Side-chain recognition between a minibinder and a biotin carboxyl carrier protein

The target is the biotin carboxyl carrier protein of acetyl-CoA carboxylase from a Planctomycetota bacterium, possibly a single domain of it.

Target sequence: MDEGGLTELHYAQGETEVRLSRQNKMPVVHSVAAPAAPVAAAAPPPDVVEDDNALYFTSPMVGTYYSKPNPESDSYVKVGDSVSGDDVICILEAMKVFNEIHAEFSGTIVEILVADGDTVEYGQNMFKYQA

Starting minibinder, 65 residues: RRSGKISRAEFDRIAREIIDYFAAQGERYAAENLRLLAENAEDPDEGLEYMRRNLRAFERAKRRQ

In silico complex, binder last:
């Protein structure tokens, strides 16, 4: 199933399959299982995302960003820190509810793209990191 | 608090639908955070607007892919 449904919350779908229904052009020929089998033997790209080593953590919700749990505490993270998926890296507040946001990734923070008091939207880049 | 627009029960139902939609799209962490916000929201009208804002932002982000 997918976003073809038409409930109130799903009215925002665009053209559905029109763009992707045929998957580009000749699906067969250029899609080789290139990475799968050879990757098991020798993966030239160590990890990654084809384009680069920089990755972004994006906001899981609309809210207000805070780097620390209260004004008198230290920030959860700073540039140069290594984090793991269980580490809290910030707070997002909405409706007076303060959610501790966990990294969900492992890596080193290379840039913090938001400042305390900034409003963030779902999907907005908040941290740049390297795995 | 009195709400002339939406009851708490109706808010809870709509919020769950939105949360389930995020989860079905593979956005499980977003769904988990939205669930915590919905469970702790005190004003159903404010909560509904918040949930809709997140849905709109998600839909915009999806269109850029």
């Amino acid at each position: 199933m997918d976003e073809g449904g038409l409930t109130e919350l799903h009215y925002a779908q665009g053209e559905t399959e029109v763009r992707l229904s045929r998957q580009n052009k000749m699906p067969v020929v250029h899609s080789v299982a290139a990475p799968a089998a050879p990757v098991a033997a020798a993966a030239p790209p160590p990890d990654v995302v084809e384009d680069d080593n920089a990755l972004y953590f994006t906001s899981p919700m609309v809210g207000t960003y805070y780097s620390k749990p209260n004004p008198e505490s230290d920030s959860y993270v700073k540039v140069g820190d290594s984090v793991s998926g269980d580490d809290v890296i910030c707070i997002l507040e909405a409706m007076k509810v303060f959610n501790e946001i966990h990294a969900e990734f492992s890596g080193t923070i290379v840039e913090i793209l938001v400042a305390d008091g900034d409003t963030v939207e779902y999907g907005q880049n908040m941290f740049k990191y390297q795995a | 608090r009195r709400s002339g627009k939406i009851s708490r029960a109706e808010f809870d139902r709509i919020a769950r639908e939105i949360i389930d939609y995020f989860a079905a799209q593979g956005e499980r962490y977003a769904a988990e955070n939205l669930r915590l916000l919905a469970e702790n929201a005190e004003d159903p009208d404010e909560g509904l607007e918040y949930m809709r804002r997140n849905l709109r932002a998600f839909e915009r982000a999806k269109r850029r892919q």

The site on the target combines strand residues A94, V97, N99, E100, I101 and T119 with loop residues P60, M61, V62, M95, E104, E121, Y122 and G123. Much of it is nonpolar, and its charged side chains are all acidic. The binder has three helices and faces the site mainly with the second and third.

All structures and binding effects described here are predicted by computation, not measured in a laboratory. Each candidate carries substitutions in the binder and is compared with the baseline, the best design up to that point.

1. E27→W/Y29→K is predicted to destabilize the complex severely. In the starting binder, loop residue E27 hydrogen-bonds to target Y122 and rests against it. Y29, in helix 2, lies against target P60 and E104 and bonds to the backbone of H102. The candidate cannot be placed reliably on the target, so its contacts are unknown and neither substitution can be singled out.

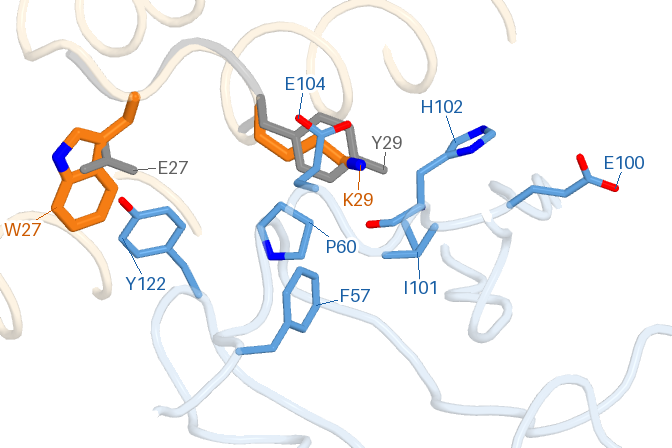
E27→W/Y29→K is laid onto the baseline pose, with old side chains in gray, new ones in orange, and target residues including P60, H102, E104 and Y122 in blue. In every panel, a dashed line is a polar contact in that particular model; the text goes by what most predictions agree on, which may be fewer bonds.

2. With Y29→F/R60→D, the design is predicted to bind much more weakly. Phenylalanine keeps the contacts with target P60 and E104 and adds target F57, but the bond to H102 is gone. In helix 3, binder R60 grazes target E121, whereas aspartate makes no lasting contact. Reversing a charge near an acidic site may be costly, though the pair leaves the cause open.

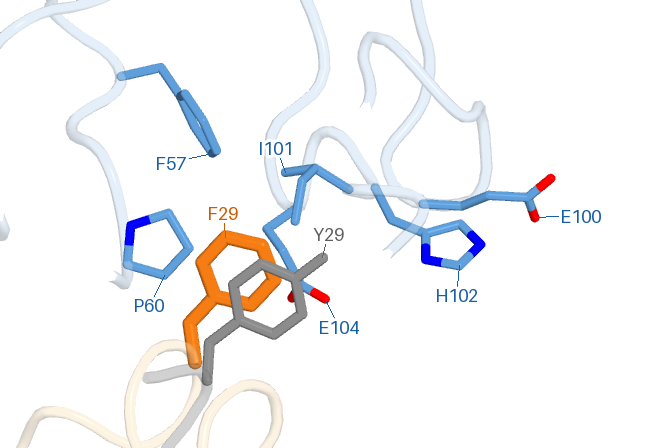
Y29→F is shown with target F57, P60, H102 and E104.

3. R53→V is predicted to impair binding greatly. This helix 3 arginine lies against target V62 and forms a salt bridge with E121. Valine keeps only the nonpolar contact, and binder N33 also loses a hydrogen bond to target N99. Covering V62 is apparently not enough without the charge pair.

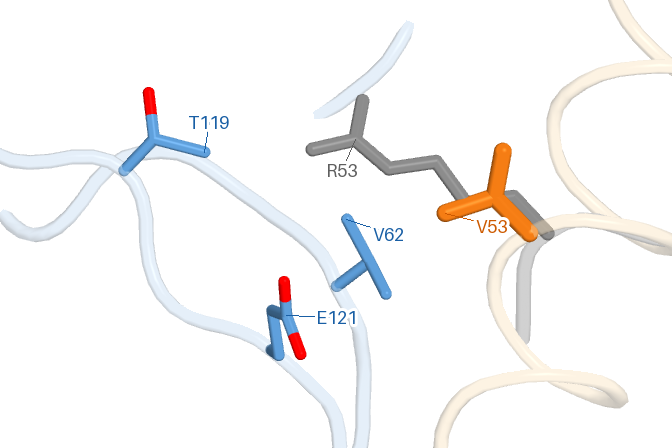
R53→V is shown with target V62, T119 and E121.

4. R60→F is predicted to destabilize the complex strongly. The arginine's glancing contact with target E121 disappears, and phenylalanine finds no steady partner. So small a contact hardly explains the loss. Both replacements tried here remove a positive charge, which suggests a longer-range attraction to the acidic site.

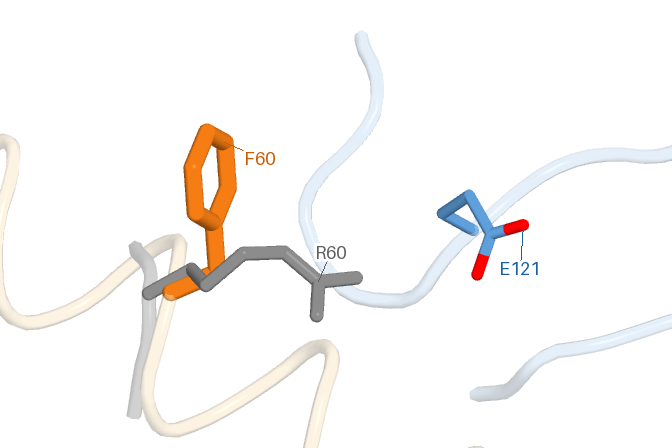
R60→F is shown with target E121.

5. N40→R is predicted to leave binding about the same. Either side chain at this helix 2 position rests on target V97, and arginine gains no salt bridge. Added positive charge seems to offer little here, and the substitution is not kept.

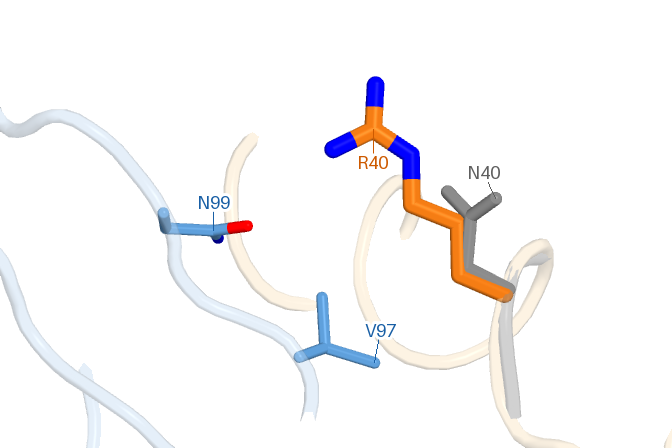
N40→R is shown near target V97 and N99, with the old binder laid onto the new pose.

6. The R53→Y candidate is predicted to bind more weakly. Tyrosine still covers target V62 and exchanges the salt bridge to E121 for a hydrogen bond, while binder A57 loses contact with target Y122. The penalty is smaller than with valine, plausibly because a neutral hydrogen bond partly replaces the charge pair.

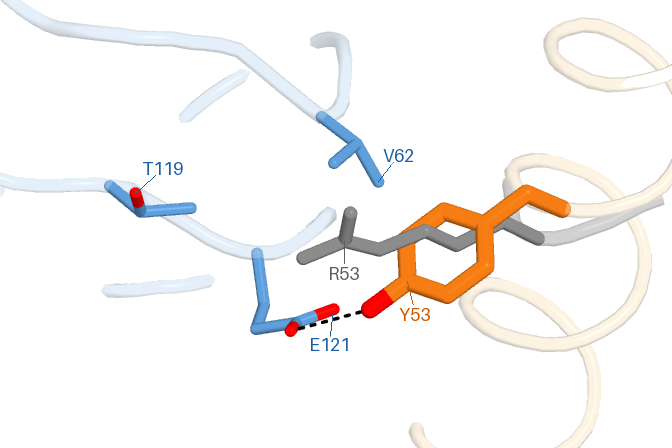
R53→Y is shown beside target V62, T119 and E121.

7. For F58→I, predicted binding is essentially unchanged. Both residues reach target Y122 from helix 3, suggesting that nonpolar bulk serves here with or without an aromatic ring. The starting design remains the baseline.

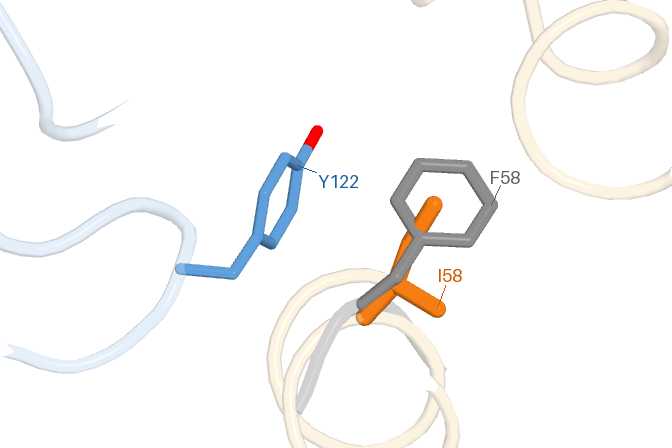
F58→I is shown with target Y122.

8. L37→V is predicted to stabilize the complex. From helix 2, leucine meets a nonpolar patch of target M61, A94, M95 and V97. Valine retains all but M95, and the neighboring binder residue L36 now reaches target N99. The shorter side chain may let the helix settle more comfortably against the strands. This candidate becomes the baseline.

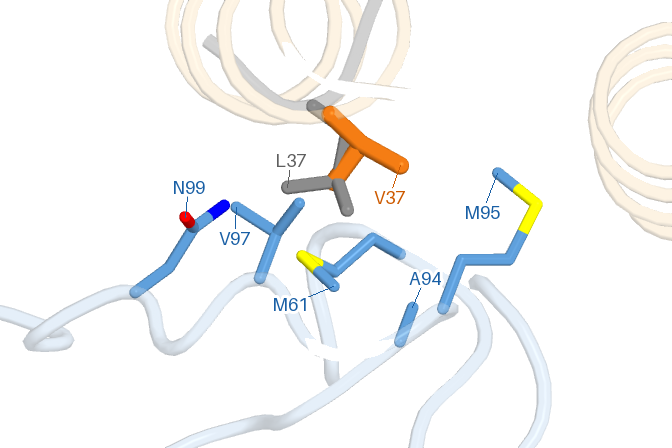
L37→V is shown with target M61, A94, M95, V97 and N99.

9. E27→I/Y50→H is predicted to impair binding severely. In the baseline, Y50 of helix 3 bonds to the backbone of target V62 and lies against V62, A94 and M95. Histidine is shorter and more polar, and isoleucine cannot reproduce the hydrogen bond from binder E27 to target Y122. Either change could matter, but no dependable bound arrangement emerges to distinguish them.

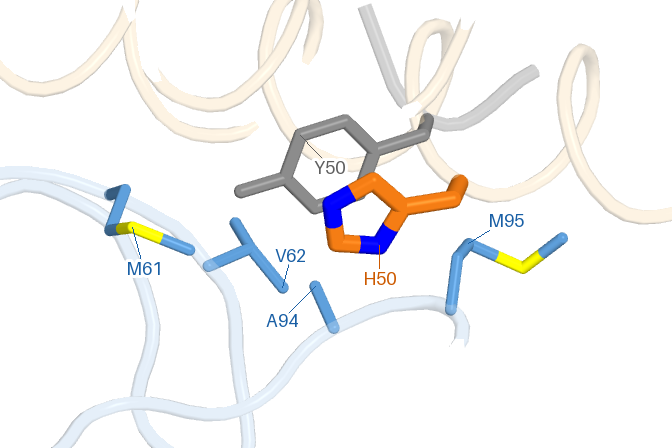
Y50→H is shown with target M61, V62, A94 and M95.

10. A design carrying E27→F/F58→I is predicted to bind far more weakly. Both original residues touch target Y122, but the candidate's position on the target is too uncertain to assign contacts. Since F58→I alone is neutral in the starting design, suspicion falls on E27→F. All three replacements of E27 exchange its carboxylate for a large hydrophobic group, although none is tested alone.

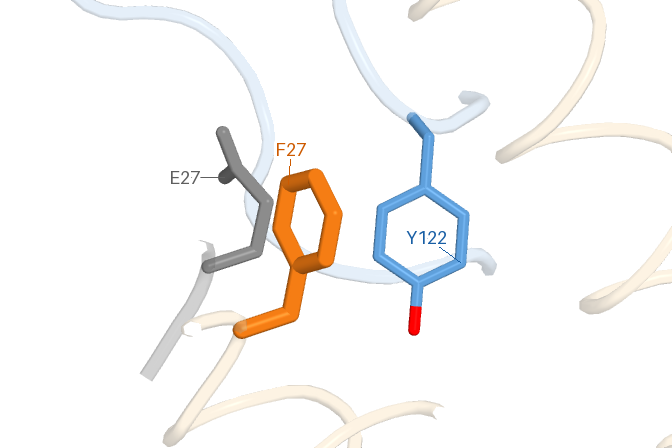
E27→F is shown with target Y122.

11. E46→S/A57→P, both in helix 3, is predicted to destabilize the complex greatly. Residue 46 still brushes target M95, and residue 57 still meets target Y122. In helix 2, however, N33 loses its backbone hydrogen bond to target N99, L36 leaves N99, and V37 trades target M61 for M95. Proline may distort its helix and disturb the wider fit, but its effect is not isolated.

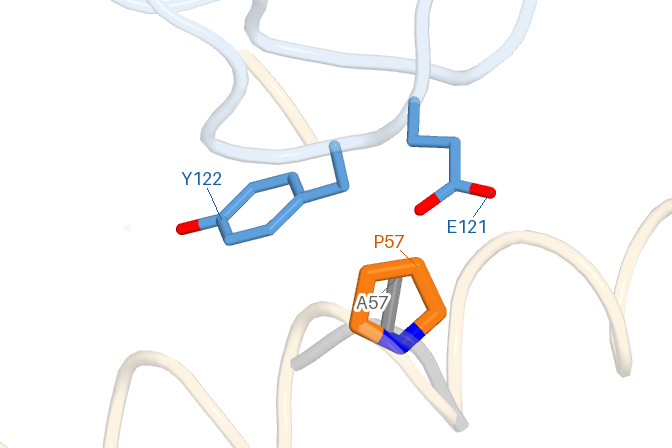
A57→P is shown with target E121 and Y122.

12. E17→R/A61→L is predicted to improve binding. Binder A61, in helix 3, has no steady contact, whereas leucine extends to target Y122 and G123. Residue 17, in helix 1, has no regular partner on the target in either form. The added nonpolar contact is the likelier explanation, though a more positive binder may also suit the acidic site. Both substitutions join V37 in the baseline.

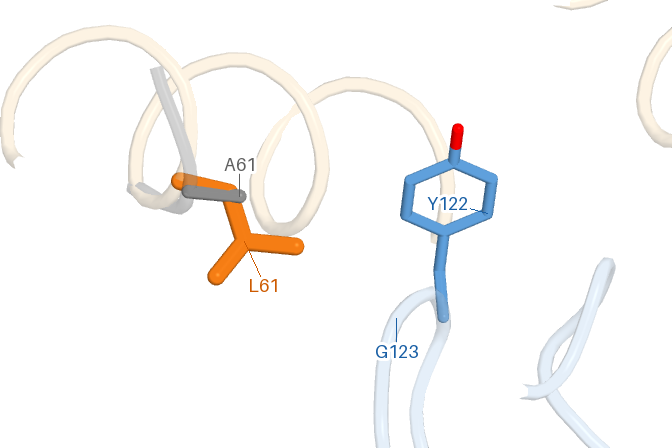
A61→L is shown with target Y122 and G123.

13. With A41→W, the binder is predicted to bind much more weakly. This loop position touches target M95 before and after, but binder Y50 loses its own contact with that methionine. The large indole probably crowds a spot that alanine can share with the tyrosine.

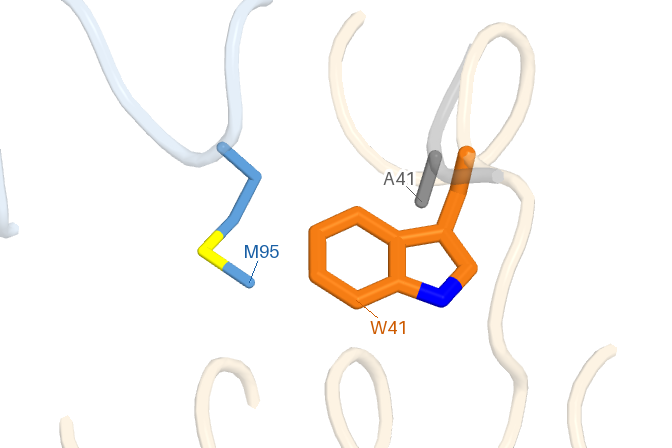
A41→W is shown with target M95.

14. R53→Y, now made in the updated baseline, is predicted to impair binding. Tyrosine stays against target V62, this time with no bond to E121. It falls short of arginine with or without that hydrogen bond, which points to the value of the salt bridge.

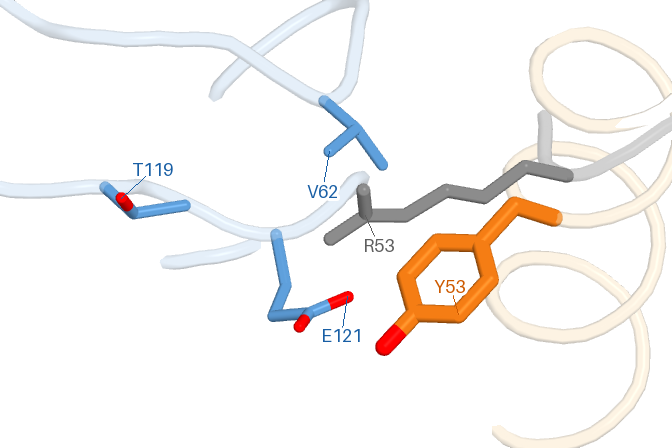
R53→Y is shown with target V62, T119 and E121.

15. R53→Y/N54→D is predicted to destabilize the complex strongly. Tyrosine keeps target V62 and offers E121 a hydrogen bond in place of the salt bridge. Next to it in helix 3, aspartate touches V62 and bonds to its backbone, as asparagine does. Elsewhere, binder A30 leaves target P60, and target N99 loses both the backbone bond from binder N33 and its contact with L36, although binder V37 gains target M95. The loss exceeds that of R53→Y alone, implicating N54→D, perhaps through repulsion from target E121.

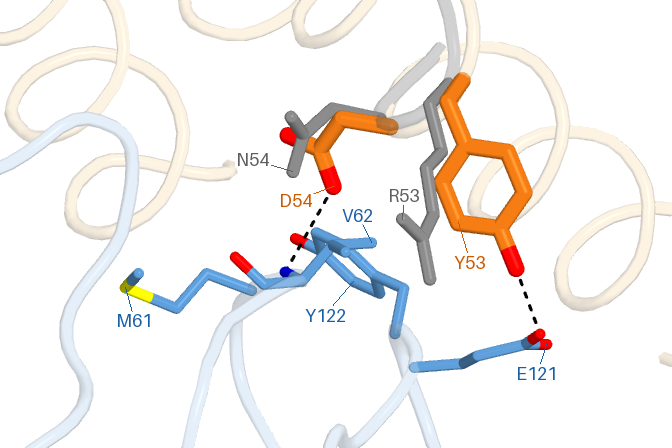
R53→Y/N54→D is shown near target M61, V62, E121 and Y122, with the old binder laid onto the new pose.

16. The F22→V candidate is predicted to bind more weakly. Phenylalanine reaches from helix 1 to target Y122, while valine makes no lasting contact. The smaller residue is presumably too short to span the gap.

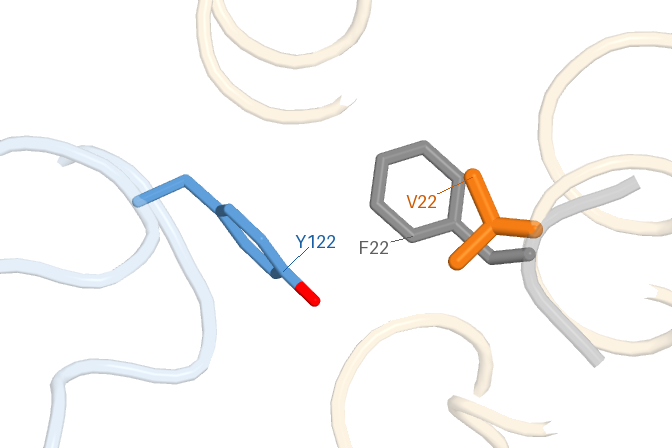
F22→V is shown with target Y122.

17. With R2→P/Y29→S, the design is predicted to bind more tightly. Loop residue 2 has no steady target contact in either form. Serine only skims target P60 and E104 and gives up the tyrosine's bond to the H102 backbone. The binder shifts on the site, and its V37 loses target M61. These contacts do not explain the gain, which cannot be assigned to either substitution. Both are kept.

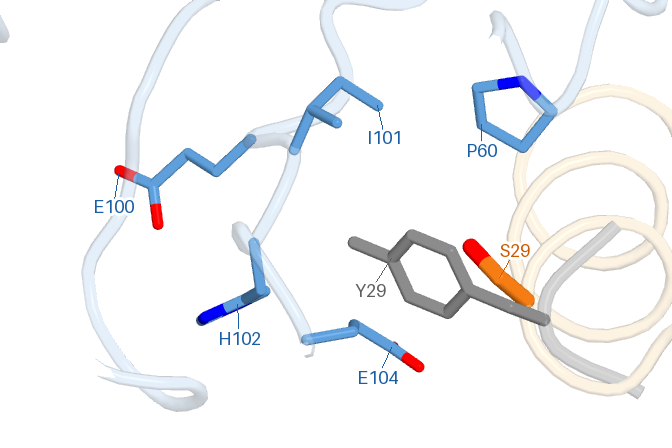
Y29→S is shown with target P60, H102 and E104.

The best design is candidate 17, carrying R2→P/E17→R/Y29→S/L37→V/A61→L. It is predicted to bind far more tightly than the starting design, and its interface is modelled with confidence.

Final sequence: RPSGKISRAEFDRIARRIIDYFAAQGERSAAENLRLVAENAEDPDEGLEYMRRNLRAFERLKRRQ

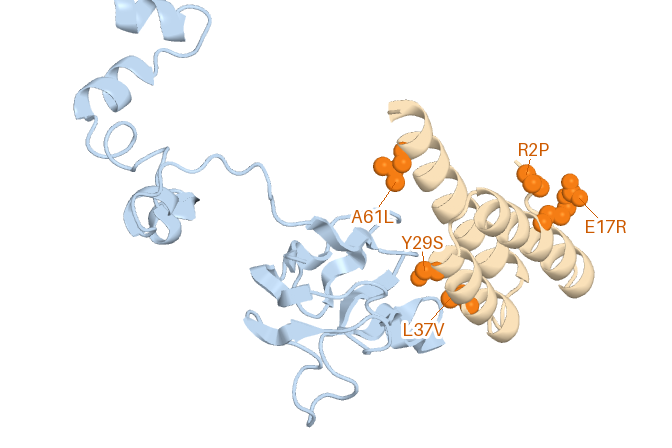
The final complex is shown with the target in pale blue, the binder in pale orange, and side chains that differ from the start as orange spheres.

Against this target, the predictions favor a binder that surrounds target Y122 with nonpolar side chains of sufficient reach: F22, A30, L61, and phenylalanine or isoleucine at 58. Binder E27 adds a hydrogen bond there and appears worth keeping. Over target A94, M95 and V97, they favor compact residues, valine at 37 and alanine at 41, alongside the ring of Y50.

The favored polar contacts are hydrogen bonds from binder Y50 and N54 to the target V62 backbone and from binder N33 to target N99, together with the salt bridge from binder R53 to target E121. Arginine is also preferred at binder position 60, while position 29 need not be aromatic. The predictions argue against removing either arginine, shortening F22 or putting a bulky ring at 41. On the less direct evidence of paired substitutions, they also disfavor hydrophobic residues at 27, histidine at 50, aspartate at 54 and proline at 57.